Edits to a minibinder against a RelE/ParE family toxin

The binder covered a mostly helical surface of a type II toxin-antitoxin system RelE/ParE family toxin from Bacillota. A hydrophobic patch of phenylalanine, leucine and alanine lay in the middle, with charged side chains on either side, a short loop at one edge and a tryptophan at another. Nothing here was measured, and every structure and change in binding came from computational prediction.

Target sequence: MKFQIELTERADRDLRNIFLYIALDLGSSKNAEKQVNRLWTAIHSLNELPERYRRYEKEPWYSRGIRIFPIDNYVALYIPYTEEQIVRIVMIMYSGRDISEQLNMV

Starting binder, 72 residues: DEEKIIKEALEIFRRRQDWKKFRKEVKELLEKNGYEFEPEEKPGSSPLMSMLAYLINAMRYLRAQKEKRKKQ

Folding the sequences together gives this model.
Amino acid sequence: MKFQIELTERADRDLRNIFLYIALDLGSSKNAEKQVNRLWTAIHSLNELPERYRRYEKEPWYSRGIRIFPIDNYVALYIPYTEEQIVRIVMIMYSGRDISEQLNMV
Amino acid sequence: DEEKIIKEALEIFRRRQDWKKFRKEVKELLEKNGYEFEPEEKPGSSPLMSMLAYLINAMRYLRAQKEKRKKQ
């Protein structure tokens, strides 16, 4: 029933970079803590019903099962593996970025 | 000043991806500035969570020390 959440190395770096941007560039370590906690809680909610968010419609990522989970001004791109009961968090990015461009760099 | 030390800890977090090296550098940073930072450590579920929890604890500790100074 419950899935295990697995962050890729890229998703780990994304969370760290989001925290650092808010803490250092925007100058608010308190807001950085709040944002990362919210992102962490949200992505771990994918342990239930991980197929509830839409698939990214461009190939080859549609066939690969990439799904888009909007969280605040970010999106988490992830793949549920139902037989293994794992949700792999592929990356977390600001929602204004080009998803296709970012996926090609992985 | 505690805010400057917080900024230095954030810079260490930016460049370090190894939990043990991060922990050592942040602890040393606080000690060289006269603070005895001995948080109760509860292991994180991942290296990222361990580093983030340690960083947050260090920031909270430094802010508490700043408040103690203001009461004097």

The binder met this surface with its first and third helices. From helix 1, L10 and F13 lay on the patch formed by target F19, L20, A23 and L24, while R14 made a backbone hydrogen bond with target R16. Helix 3 ran from L48 and M49, near target D12 and W40, past L52 and L55 on target F19, to R60 and R63, which made polar contacts with target E33 and S29. Each mutant was built on the best design so far, called the baseline, and compared with it. All edits were in the binder.

The first mutant was L52I, in helix 3, where the leucine rested against target F19. It was predicted to bind about as tightly as the starting design, which remained the baseline. The isoleucine kept F19 and also reached target V36, and binder S46 settled against target W40, but binder L10 lost target F19 and binder L48 lost target D12. The gains and losses may simply have cancelled.

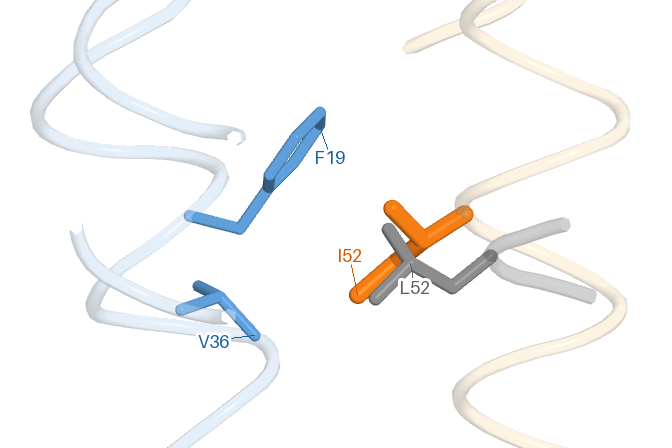
L52I beside target F19 and V36, with the old side chain in gray, the new one in orange and target residues in blue. The close-ups each come from a single predicted structure, whose polar contacts are dashed; the discussion ignores those that don't recur across predictions.

F13Q/S45N changed the helix 1 phenylalanine that lay across target R16, F19 and L20, along with a loop serine that only grazed target W40. This mutant was expected to be a much weaker binder. It could not be placed on the target reliably, so no new contacts could be read. A polar amide would be a poor match for the hydrophobic patch, which made F13Q the likelier cause, although S45N was never tested apart from it.

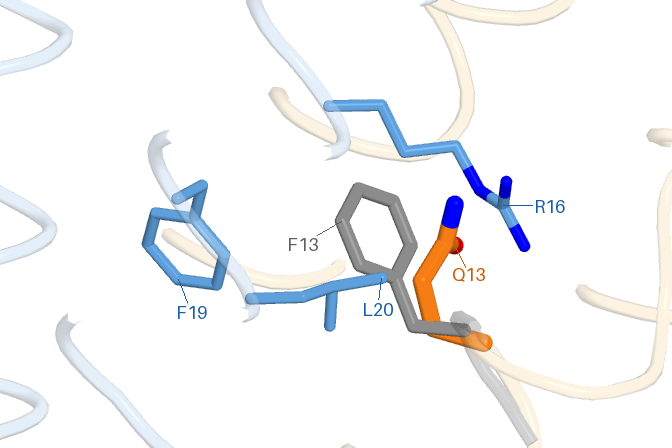
Position 13 in the F13Q edit, with target R16, F19 and L20.

F13M/R60K replaced the same phenylalanine and the helix 3 arginine that formed a salt bridge with target E33. Predicted binding was essentially unchanged, and neither edit was kept. The methionine lay against target R16 and L20 and made a backbone hydrogen bond with that arginine, but did not reach F19. The lysine preserved the salt bridge, while binder R14 lost target L20. A long hydrophobic chain and another positive charge apparently did much the same work as the originals.

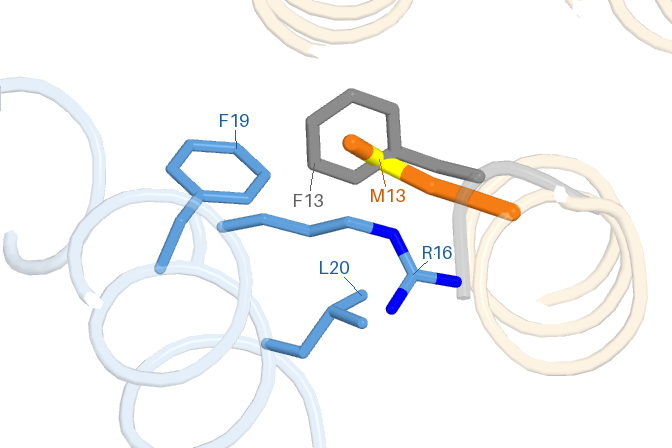
F13M next to target R16, F19 and L20.

L10F put an aromatic ring in place of the helix 1 leucine that nestled among target F19, A23 and L24. The mutant was predicted to bind more weakly, and its position on the target was uncertain. A rigid ring may have been too bulky for the space the leucine filled, though without a dependable structure this remained a guess.

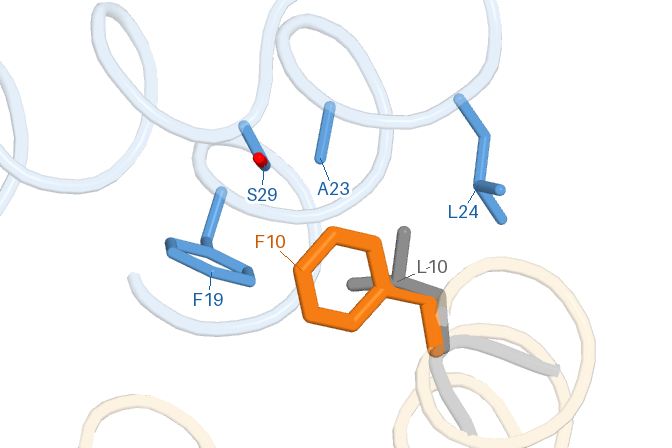
L10F laid onto the baseline pose, with target F19, A23, L24 and S29.

I5L/Q17D combined an edit at a helix 1 isoleucine that had no regular contact with the target and one at a loop glutamine that leaned on target R16. The pair was predicted to bind more tightly and became the baseline. Neither new residue held a persistent contact. Elsewhere, binder L48 picked up target R13, and binder F13 lost target F19. An aspartate in the neighborhood of target R13 and R16 might have offered some longer-range attraction, and leucine generally suits a helix better than isoleucine, but the contacts did not explain the gain or assign it to either edit.

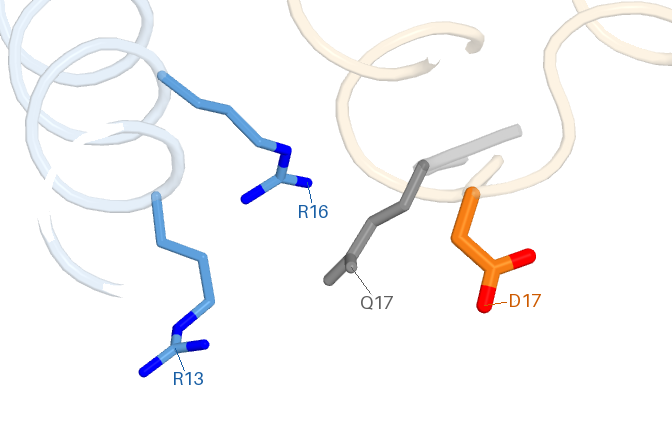
Q17D shown with target R13 and R16.

R63M altered a helix 3 arginine that, in the new baseline, hydrogen-bonded to target S29, lay along K30 and formed a salt bridge with E33. A weaker binder was expected from this edit. The methionine made no lasting contact with the target. Farther away, binder F13 regained target F19 and binder L48 touched target L15, but L48 lost target R13, and the hydrogen bond that binder S46 made to target D12 in the baseline disappeared. Methionine has neither the charge nor the hydrogen bond donors of arginine, which probably left it little to offer this polar edge.

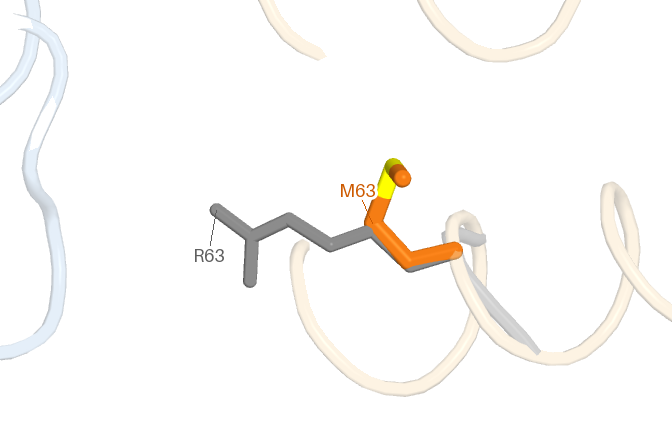
R63M, with the old binder laid onto the mutant's pose and no target residue near enough to draw.

F13L returned to the helix 1 phenylalanine, which now touched target R16 and L20. The mutant was predicted to bind more weakly, even though the leucine touched both of those residues and F19 too. The backbone hydrogen bond with target R16 passed from binder R14 to binder R16, binder S46 lost target D12, and binder L48 traded target R13 for L15. Since methionine had been tolerated here, a ring did not seem essential. The shorter, branched leucine may have seated the binder a little differently.

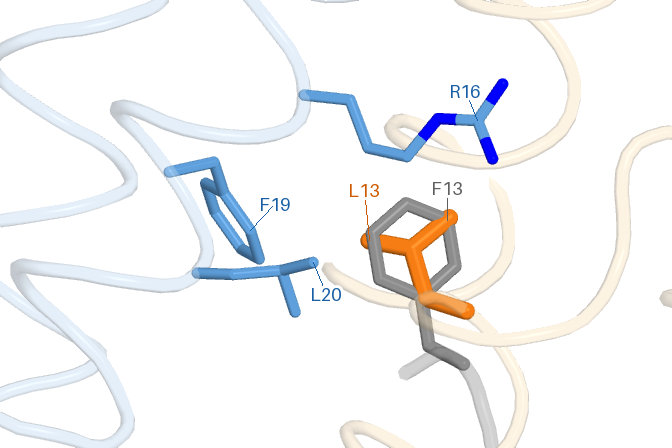
F13L against target R16, F19 and L20.

L10V/F13L/R63H changed three interface residues together: the leucine on target F19, A23 and L24, the phenylalanine on R16 and L20, and the arginine at S29, K30 and E33. The result was expected to be a weaker binder. The binder shifted on the target, so that the valine touched L20 and L24 but neither F19 nor A23. The new leucine kept L20 and made a backbone hydrogen bond with target R16, and the histidine found no consistent partner. Binder D17 gained a salt bridge with target R16 and binder S45 a hydrogen bond with target W40, apparently without making up for the losses. F13L had been unfavorable alone, so the effect of the valine could not be separated out.

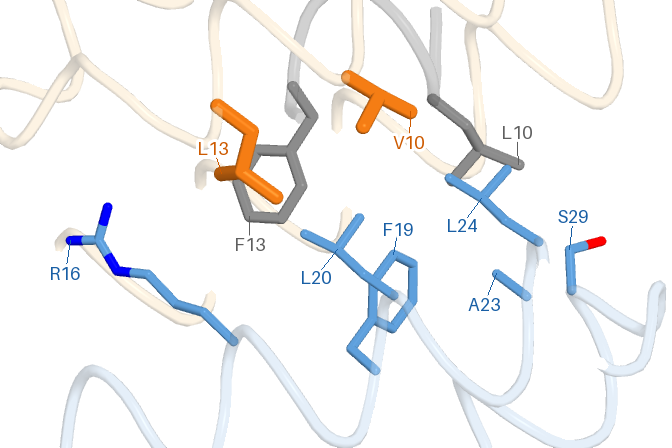
L10V and F13L with target R16, F19, L20, A23, L24 and S29.

L10M/R14K paired another substitution of the leucine among target F19, A23 and L24 with one at the arginine that touched target L20 and made the backbone hydrogen bond with R16. It was predicted to bind more weakly. The lysine reproduced both interactions, whereas the methionine kept only L24. That pointed to position 10, where an unbranched chain seemed to fill the site less well, though the edits were not tested separately.

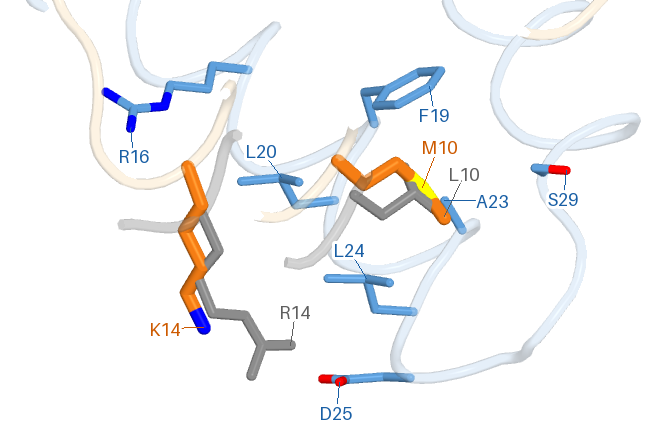
L10M and R14K near target R16, F19, L20, A23, L24, D25 and S29.

L10W placed a tryptophan at that same site between target F19, A23 and L24. This mutant was predicted to bind much more weakly, and no trustworthy arrangement of the complex emerged. Taken with L10F, it suggested a site with limited room, in which the larger ring carried the larger penalty.

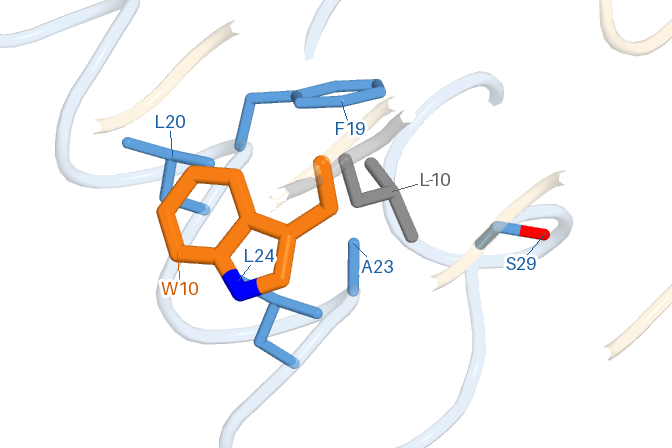
L10W superimposed on the baseline pose, with target F19, L20, A23, L24 and S29.

S46M replaced the serine in the loop before helix 3 that hydrogen-bonded to target D12. The mutant was expected to be a weaker binder. The methionine lost that bond and merely brushed target W40. A small hydroxyl can pair with an aspartate, and a glancing hydrophobic contact was probably a poor exchange for it.

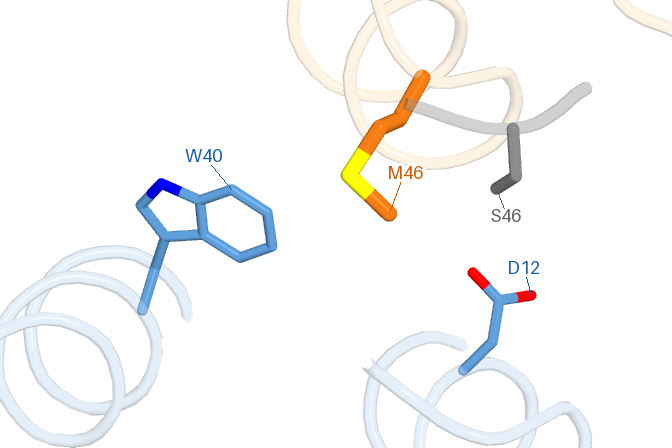
S46M with target D12 and W40.

L48A/L52F/I56V reshaped the face of helix 3. In the baseline, L48 lay against target D12, R13 and R16, L52 against F19, and I56 against F19 and E33. The triple mutant was predicted to bind much more weakly. The alanine retained only D12 and the valine only E33, while the phenylalanine touched F19 and V36. Binder F13 also regained target F19. Shortening two side chains likely removed more packing than the larger ring supplied, but the ring could itself have been a poor fit.

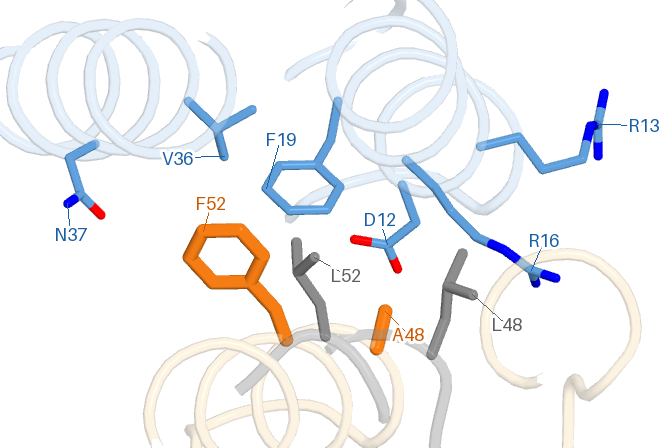
L52F and L48A among target D12, R13, R16, F19, V36 and N37.

I6W/E11L changed two helix 1 residues at the fringe of the interface, where the isoleucine skimmed target S29 and the glutamate skimmed L24. A weaker binder was predicted. The tryptophan lay against S29 and hydrogen-bonded to it, while the leucine remained only marginally in touch with L24. Helix 3 meanwhile gave up contacts, with L48 losing target R13, M59 losing target F19 and R63 losing its hydrogen bond to target S29. The tryptophan may have won its place at the expense of that helix.

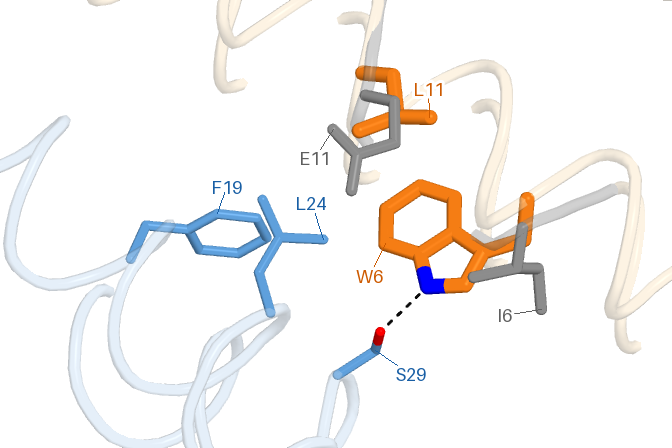
I6W and E11L beside target F19, L24 and S29.

L48I swapped the helix 3 leucine lying against target D12, R13 and R16 for its isomer. The mutant was predicted to bind much more tightly and became the baseline. The isoleucine touched the same residues, and binder F13 regained target F19. That contact had also returned in less successful mutants, so the contacts alone did not explain so large a gain. Branching closer to the backbone may have given a snugger fit against the hydrocarbon portions of these charged side chains.

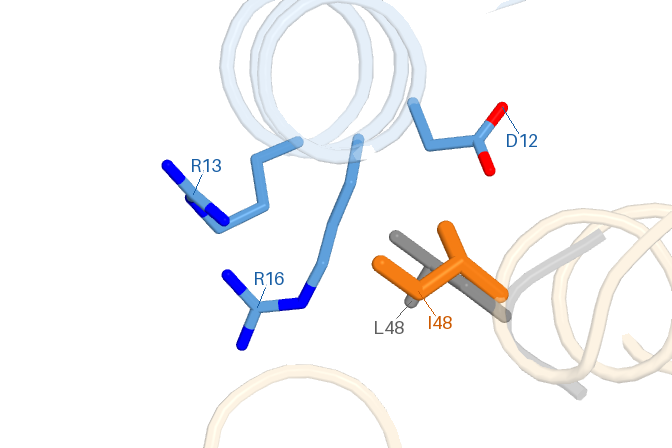
L48I against target D12, R13 and R16.

I56F/R63D changed the isoleucine on target F19 and E33 and reversed the charge of the arginine at S29, K30 and E33. It was expected to be a weaker binder than the new baseline. The phenylalanine kept its neighbors and added target V36, but the aspartate did not engage the target. Binder M49 lost target D12 and L15, and binder L10 exchanged target A23 for S29. Removing the arginine's polar bonds and putting a negative charge near E33 was a plausible cause, though the ring could have contributed.

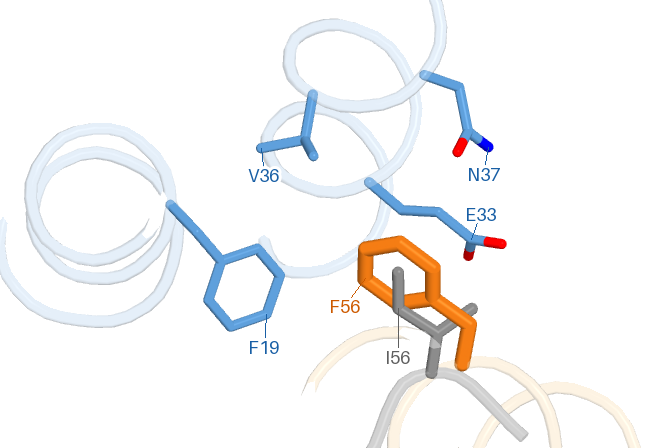
I56F with target F19, E33, V36 and N37.

K7Y/L10I/L30A edited the leucine on target F19, A23 and L24 along with two residues that had no stable hold on the target, K7 in helix 1 and L30 in helix 2. This mutant was predicted to bind more tightly, and all three edits entered the baseline. The tyrosine lay against target L24 and S29 and hydrogen-bonded to the backbone of G27 and S29. The isoleucine kept the leucine's partners, and the alanine stayed out of the interface. Binder F13 lost a backbone hydrogen bond with target R16, and binder I56 lost target F19. Tyrosine seemed well suited to the border between patch and loop, with a ring for one and a hydroxyl for the other, but no mutant isolated its contribution.

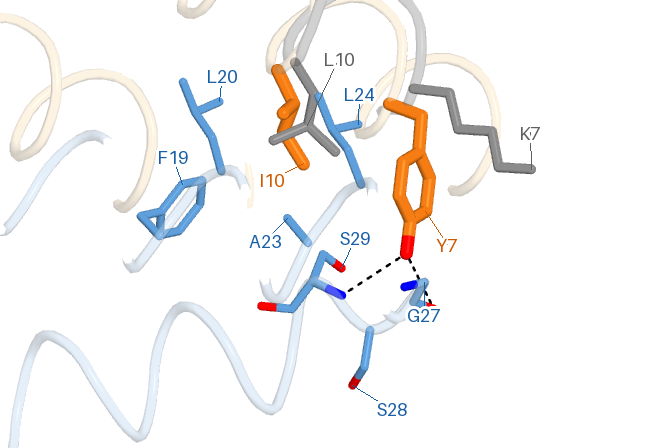
L10I and K7Y with target F19, L20, A23, L24, G27, S28 and S29.

Y7H/I48K/R63Y replaced that tyrosine at the target loop, the isoleucine on target D12, R13 and R16, and the arginine at S29, K30 and E33. A much weaker binder was expected. The histidine lost the backbone hydrogen bonds and scarcely reached L24. The lysine left the isoleucine's partners for a salt bridge with target E9. The new tyrosine kept S29 and K30 but could not form the salt bridge with E33, and binder F13 lost target F19. With three sites disturbed together, the loss could not be pinned on any one of them.

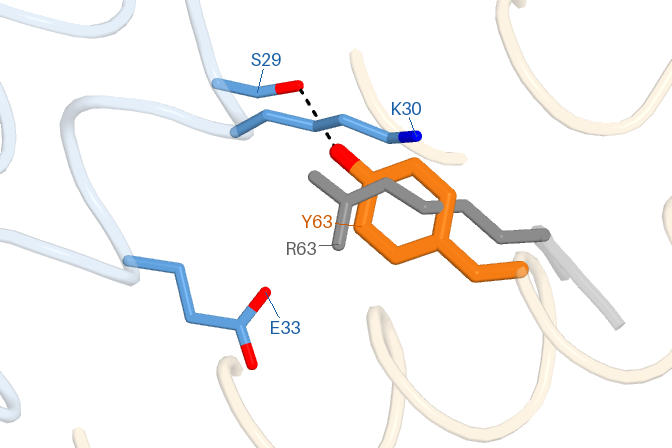
R63Y next to target S29, K30 and E33.

I56Y enlarged the helix 3 isoleucine, which by then touched only target E33. The mutant was predicted to bind more weakly. The tyrosine reached both E33 and F19, binder S46 gained target W40, and binder M49 gained target V36. However, binder I48 lost target R13, M49 lost target D12, and M59 lost target F19. As with the phenylalanine tried here, a ring appeared to extend the local contacts while unsettling other parts of the helix.

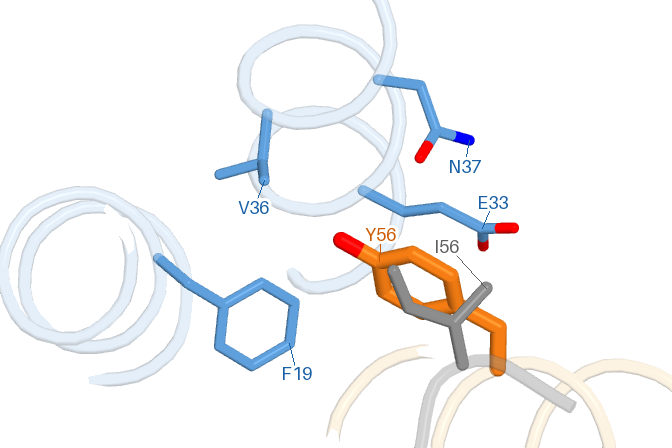
I56Y with target F19, E33, V36 and N37.

The best design overall carried I5L/K7Y/L10I/Q17D/L30A/L48I. It was predicted to bind much more tightly than the starting design, and its interface was modelled with confidence.

Final sequence: DEEKLIYEAIEIFRRRDDWKKFRKEVKELAEKNGYEFEPEEKPGSSPIMSMLAYLINAMRYLRAQKEKRKKQ

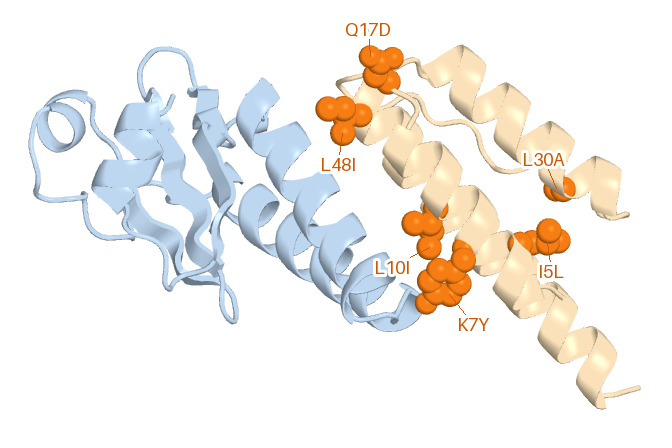
The whole final complex, with the target in pale blue, the binder in pale orange and the side chains that differ from the start as orange spheres.

On this target, the predictions favored close hydrophobic coverage of F19, L20, A23 and L24. Binder position 10 did best with leucine or isoleucine, and position 13 with phenylalanine, although methionine was tolerated there in a double mutant. Binder L52, L55 and M59 completed the cover of target F19, and M49 bridged target D12, L15 and W40. Isoleucine at position 48, against target D12, R13 and R16, gave the clearest predicted gain from a single edit, and no replacement tried at position 56 improved on its isoleucine.

Around that core, the predictions favored polar groups with specific partners: serine at 46 for target D12, a positive side chain at 60 for target E33, arginine at 63 for target S29, K30 and E33, and probably tyrosine at 7 for the backbone of the target loop. They argued against aromatic rings at 10 and 56, leucine at 13, and giving up the polar bonds at 46 or 63. With less certainty, because other edits came along, they also disfavored glutamine at 13, alanine or lysine at 48, and tryptophan at 6. An added contact was often not enough to improve predicted binding when established ones were lost elsewhere.